Researcher: A helical leucine, touched by several binder side chains, marks the site on our target, an HPt domain-containing protein from an Alphaproteobacteria bacterium. The binder is a nanobody, numbered sequentially.

Target: MGYDVDVIDLDMLKQVQTLLKERWPELVDGYLESATTYIDNIKNGLVDGDAHVVSSNAHPLKSSSSGIGIVSVGEIAGAIEDGAKGAIENGADMSHLDDLVLLLDDAFQRAVPRLRATVGECASV

Starting nanobody: QVQLVETGGGLVQAGGSLRLSCAASGRGFSIYVMAWFRQAPGTEREFVALILNFGWAFYADSVKGRFVISRDNDKNMAYLQMNSLKSEDTAIYYCGATVLSDEGGVLDSGEIAYWGQGTQVTVSS

Structure prediction before any mutation:
């Protein structure tokens, strides 16, 4: 079972963009900055074997990504969070999360230019 | 549909702090964008702050850095922490709620679907 790395819910993204109007660039900048930080912390947490760091960063990444319609990032972050919680609760091995982090990074890199383009569209109108 | 009740208003000295609460009843609190607006005599309701259903917050420039909006989806509550209060913050404060849609925003009072009754905040010199 693979995760699709290139799924954005365009209707949800448009709804949040419409809600925020002139504040939309502020959300996009904040999301990209925060998501970059969360992904870096997840990577470092996996290197360190620190399931709490992985879980505590995957959760807000999942929530914010899903909330604006970045479905691929949200779903993969959710799977990473679940794996980290398994390690916290049951001592489960986290080695399978290495592949999910590669998919997460791919999904995020695909989302960045699509999200930035929505700011350019807003600014040019 | 949601019903909203504000509490926590009152008289406070300039430089002081006050915390407003908005209790929501009805179904689906977790899907609403929550907002605070205020209205001084002789003016229109003006946007103060909003918080998205996944916890991201946005502020009017006049209150940024002084006010903090938050929500507790488990308790169906939204809050507005107001610090470093000024006399120009004197107003009736209204809690508002709306859902995402293709056609509406949240930054204009005409776009809010549900309102509380308001609570008076008076800041004295």
């Amino acid at each position: 079972m693979g995760y699709d790395v290139d799924v954005i819910d365009l209707d949800m993204l448009k709804q949040v963009q419409t809600l925020l109007k002139e504040r939309w660039p502020e959300l996009v900048d904040g999301y990209l900055e925060s998501a970059t930080t969360y992904i870096d912390n997840i990577k470092n947490g996996l290197v360190d074997g620190d399931a709490h760091v992985v879980s505590s960063n995957a959760h807000p990444l999942k929530s914010s990504s899903s909330g604006i319609g970045i479905v691929s990032v949200g779903e993969i972050a959710g799977a990473i969070e679940d794996g980290a919680k398994g390690a916290i609760e049951n001592g489960a091995d986290m080695s399978h999360l290495d592949d999910l982090v590669l998919l997460l990074d791919d999904a995020f890199q695909r989302a960045v230019p699509r999200l930035r383009a929505t700011v350019g569209e807003c600014a040019s109108v | 549909q949601v019903q909203l009740v504000e509490t926590g208003g009152g008289l406070v000295q300039a430089g002081g702090s006050l915390r407003l609460s908005c209790a929501a009843s009805g179904r689906g609190f977790s899907i609403y964008v929550m907002a605070w607006f205020r209205q001084a005599p002789g003016t229109e309701r003006e946007f103060v702050a909003l918080i998205l259903n996944f916890g991201w917050a946005f502020y009017a420039d006049s209150v940024k850095g002084r006010f903090v909006i938050s929500r507790d989806n488990d308790k169906n509550m939204a809050y507005l922490q107001m610090n470093s209060l000024k006399s120009e913050d004197t107003a009736i404060y209204y809690c508002g709620a709306t859902v995402l849609s293709d056609e509406g925003g949240v930054l204009d009072s005409g776009e809010i679907a549900y309102w509380g009754q308001g609570t008076q905040v008076t800041v004295s010199s």

Modeller: Every structure and binding change here comes from a computational prediction, not a measurement.

Researcher: What does Phe54Leu + Leu107Pro, in CDR2 and CDR3, do?

Modeller: Predicted affinity falls sharply. Phe54 rests against target Ser64, Gly67 and Ile68, while Leu107 only grazes the target. The variant has no reliable pose, so either the lost ring or proline's backbone constraint could be responsible.

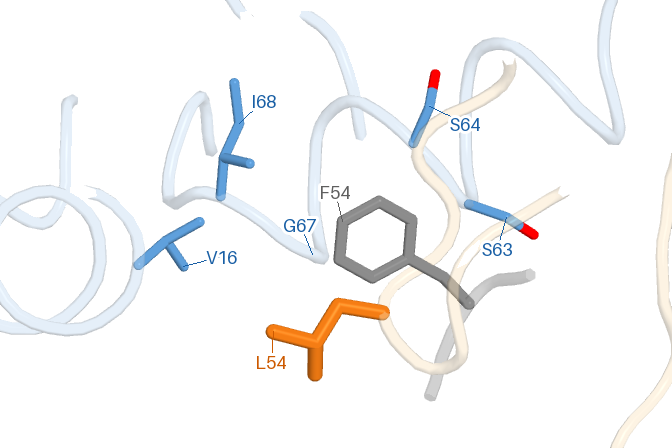
Phe54Leu, old side chain gray and new orange, with target Ser64, Gly67 and Ile68 in blue. Dashes in these pictures mark polar contacts in a single prediction; some don't hold up in repeat predictions, and the text doesn't count them.

Researcher: And Leu52Phe + Phe54Ile, both in CDR2?

Modeller: Predicted affinity is lower. Leu52 just brushes target Leu19 and Leu27, and neither replacement can be placed with confidence. Losing the ring at 54 is again a suspect, though not isolated.

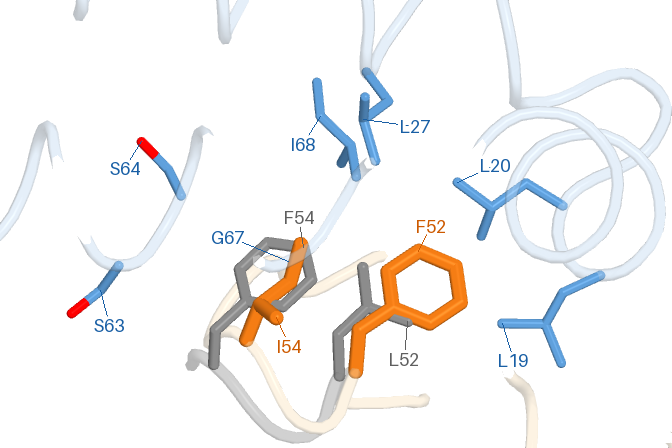
Leu52Phe + Phe54Ile laid onto the earlier pose, near target Leu19, Leu27 and Ile68.

Researcher: What about Phe58Met alone, further along CDR2?

Modeller: Predicted affinity falls. Phe58 lies against target Leu20, Glu26 and Leu27. Methionine's placement is uncertain, but its flexible chain may cover that patch less well.

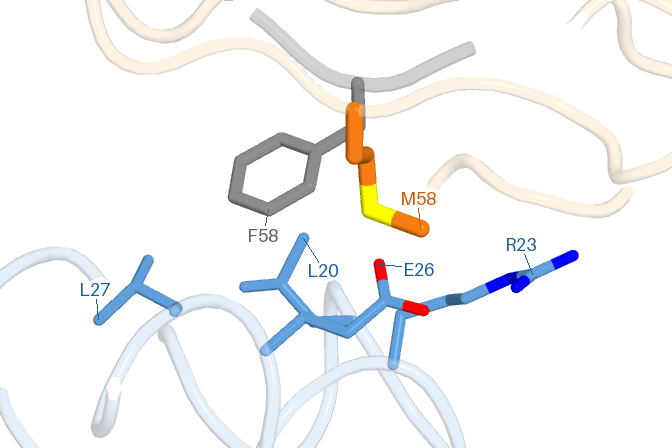
Phe58Met beside target Leu20, Glu26 and Leu27.

Researcher: How does Leu100Phe in CDR3 fare?

Modeller: It lowers predicted affinity. Leu100 fits against target Gln15, Val16 and Leu19. A ring may be too bulky there, though no dependable pose confirms it.

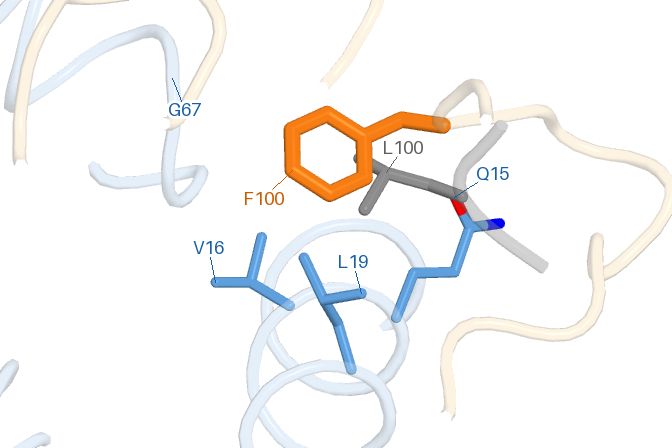
Leu100Phe with target Gln15, Val16 and Leu19.

Researcher: And Gly105Ser, also in CDR3?

Modeller: Predicted affinity rises, making this the working design. Glycine hardly reaches the target, whereas serine hydrogen-bonds to the backbone of target Leu19 and contacts both Leu19 and Lys21. Its small polar side chain probably anchors the loop.

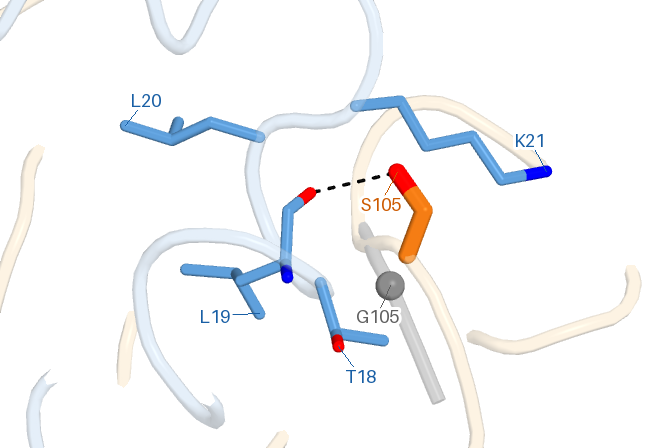
Gly105Ser near target Leu19 and Lys21.

Researcher: What happens on adding Leu50Met in CDR2?

Modeller: Predicted affinity is lower. Leu50 touches target Leu20, and methionine reaches Leu19 too. However, binder Ser105 stops packing against that leucine and binder Val106 loses a backbone hydrogen bond to it, which may outweigh the gain.

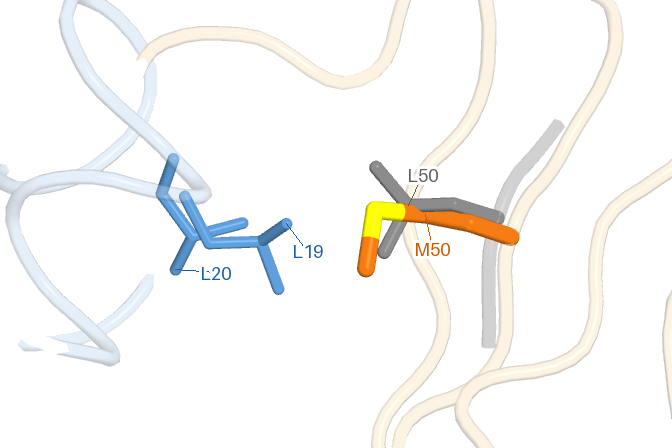
Leu50Met with target Leu19 and Leu20.

Researcher: And Trp56Glu, in the same loop?

Modeller: Predicted affinity falls steeply. Trp56 spans target Gly30, Tyr31, Ser34 and Ser64. No convincing pose emerges with glutamate, which is smaller and charged and presumably cannot replace that broad aromatic surface.

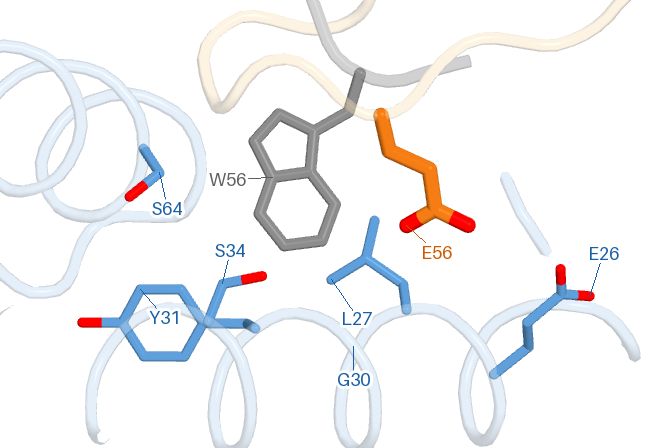
Trp56Glu near target Gly30, Tyr31, Ser34 and Ser64.

Researcher: What does Phe58Arg give?

Modeller: Much lower predicted affinity. Arginine might pair with target Glu26, but it would also bring charge to the phenylalanine's hydrophobic partners, Leu20 and Leu27. That is inference, since the pose is unresolved.

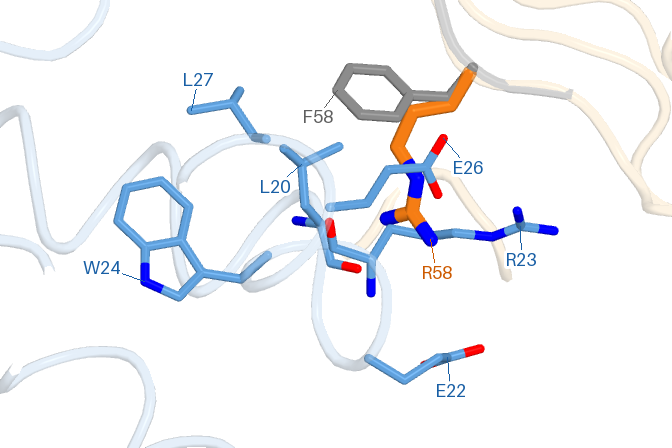
Phe58Arg laid onto the earlier pose, near target Leu20, Arg23, Glu26 and Leu27.

Researcher: How about Val33Leu + Gly104Ala + Ser105Asn, across CDR1 and CDR3?

Modeller: Predicted affinity is far lower. Val33 and Ser105 both contact target Leu19, and Gly104 skims it. Enlarging all three may crowd that leucine, but the new contacts are unknown and no single mutation can be blamed.

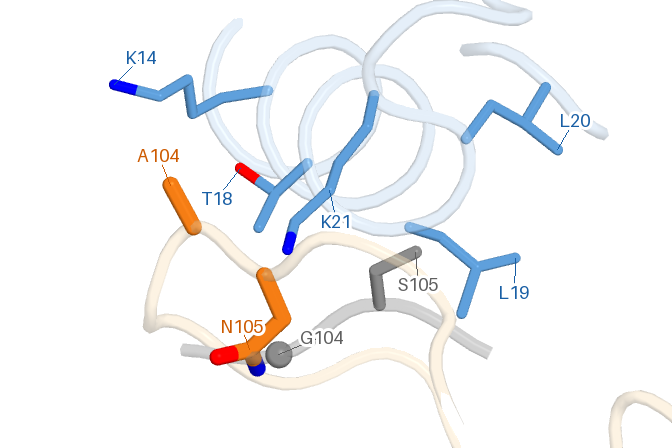
Gly104Ala + Ser105Asn laid onto the earlier pose, near target Thr18, Leu19 and Lys21.

Researcher: And Ser101Lys in CDR3?

Modeller: Predicted affinity is higher, so Lys101 joins the working design. Serine scarcely meets target Gln15 and Thr18, while the longer, positive lysine forms a salt bridge with target Asp9 and leans on Met12, plausibly explaining the gain. The pose also shifts. Binder Phe47 and Phe54 pick up target Arg23 and Ser63 respectively, Trp56 leaves target Ser34, and binder Tyr59 and Ser105 lose hydrogen bonds.

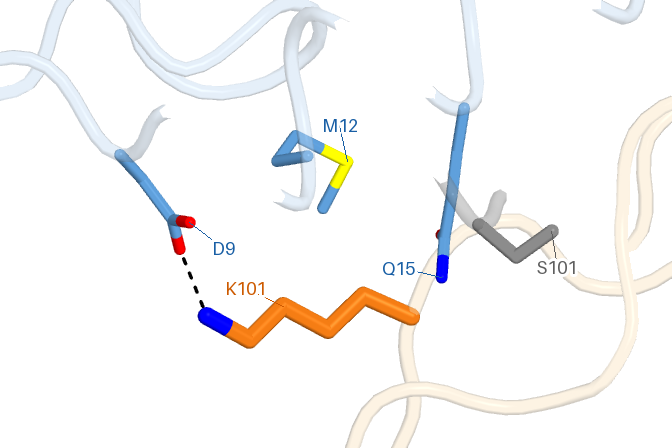
Ser101Lys near target Asp9 and Met12, with the old binder laid onto the new pose.

Researcher: What comes of Phe54Tyr + Phe58Leu + Val106Ala?

Modeller: Predicted affinity rises, and all three carry forward. Tyr54 keeps the ring's contacts with target Ser63, Ser64, Gly67 and Ile68, while Leu58 retains only target Arg23. In CDR3, Ala106 trades valine's contact with target Gln15 for packing and a backbone hydrogen bond with Leu19.

As the pose moves, binder Trp56 swaps target Gly30 and Tyr31 for Leu20 and Glu26. Target Arg23 regains its hydrogen bond with binder Tyr59 and loses binder Phe47. The credit cannot be divided among the mutations.

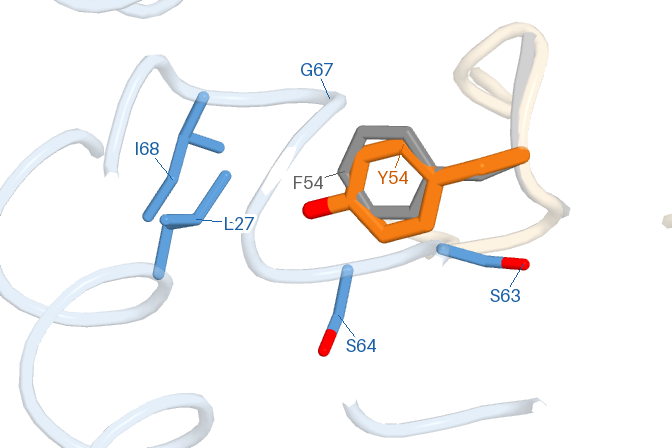
Phe54Tyr with target Ser63, Ser64, Gly67 and Ile68.

Researcher: And Trp56Phe + Val99Arg, in CDR2 and CDR3?

Modeller: The pair raises predicted affinity and enters the working design. The smaller ring stays on target Glu26 and Leu27 but gives up Leu20. Neither valine nor arginine at 99 holds a lasting target contact, so the contacts leave this gain unexplained.

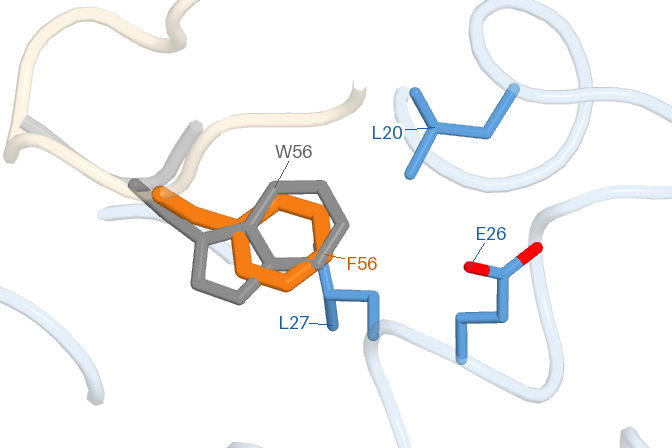
Trp56Phe beside target Leu20, Glu26 and Leu27.

Researcher: What about Val33Ile + Tyr54His + Leu107Asp?

Modeller: Predicted affinity falls a long way. Val33 meets target Leu19, Tyr54 covers the patch around target Gly67, and Leu107 now rests on target Leu20 and Arg23. With no trustworthy pose, added bulk, a smaller polar ring and charge beside a leucine are all possible causes.

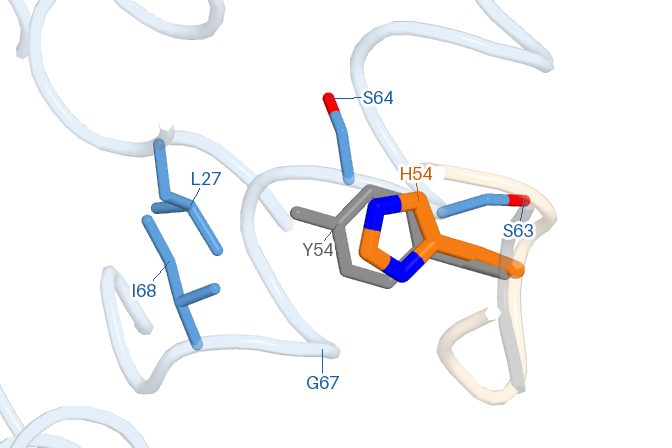
Tyr54His laid onto the earlier pose, near target Ser64, Gly67 and Ile68.

Researcher: How does Ser105Leu do?

Modeller: Predicted affinity is much lower. In the working design, Ser105 again hydrogen-bonds to target Leu19's backbone and touches Lys21. Leucine has no hydroxyl and may not fit, though its position is uncertain.

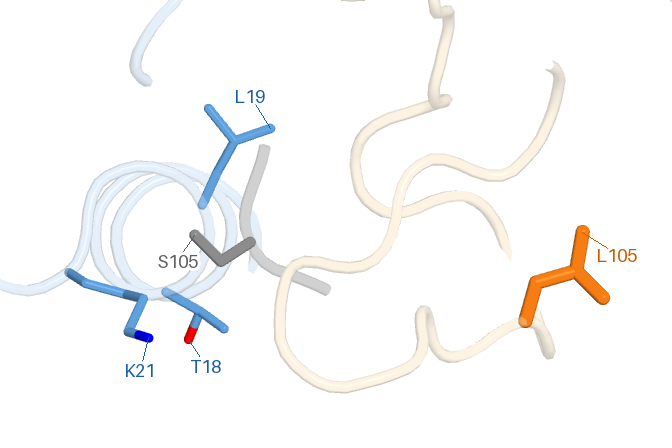
Ser105Leu laid onto the earlier pose, near target Thr18, Leu19 and Lys21.

Researcher: And the reversion, Ser105Gly?

Modeller: Predicted affinity falls. Glycine loses the hydrogen bond and makes only glancing contact. Binder Leu58 gains target Leu20, and binder Glu111 forms a salt bridge with target Lys21, but these apparently do not compensate.

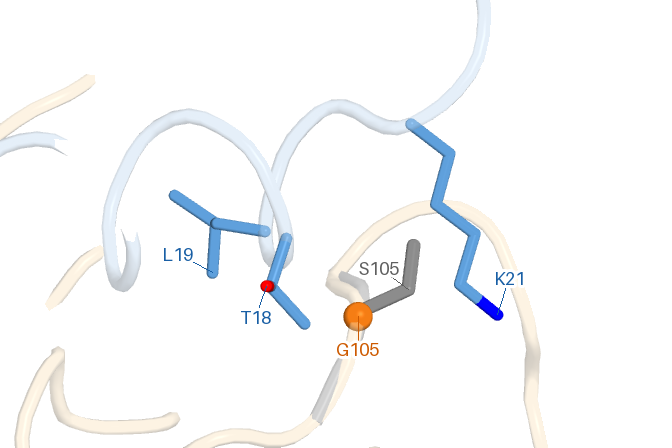
Ser105Gly with target Thr18, Leu19 and Lys21.

Researcher: Which design is best overall?

Modeller: The one carrying Phe54Tyr + Trp56Phe + Phe58Leu + Val99Arg + Ser101Lys + Gly105Ser + Val106Ala, whose predicted affinity is far higher than the starting nanobody's.

Its sequence: QVQLVETGGGLVQAGGSLRLSCAASGRGFSIYVMAWFRQAPGTEREFVALILNYGFALYADSVKGRFVISRDNDKNMAYLQMNSLKSEDTAIYYCGATRLKDEGSALDSGEIAYWGQGTQVTVSS

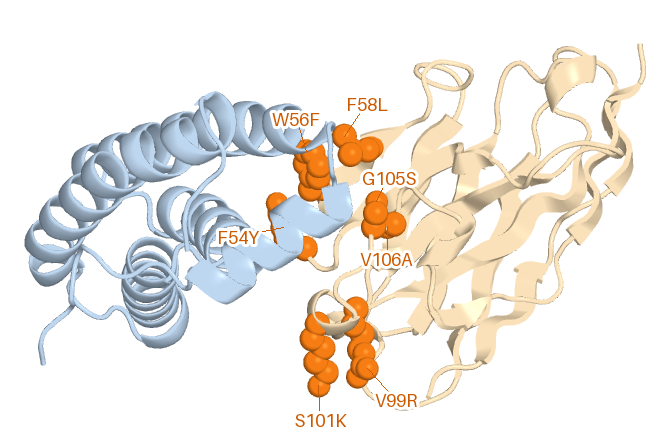
The final complex, target pale blue and binder pale orange, with side chains that differ from the start as orange spheres.

Researcher: What does this target want from a binder?

Modeller: The predictions favor modestly sized hydrophobic side chains around target Leu19 and Leu20, supplied by binder Val33, Leu50, Leu100, Ala106 and Leu107. They also favor phenylalanine or tyrosine at 54 over target Gly67 and Ile68, and an aromatic ring at 56 beside target Leu27.

Polar contacts complete the confidently modelled interface. Binder Ser105 and Ala106 hydrogen-bond to target Leu19's backbone, Tyr59's backbone bonds to target Arg23, and binder Asp108 pairs with target Lys21. Lysine at 101 helps on introduction, although its salt bridge is not among the final contacts.

The predictions disfavor glutamate at 56, arginine at 58, methionine at 50 or 58, phenylalanine at 100, and either glycine or a bulky side chain in place of Ser105.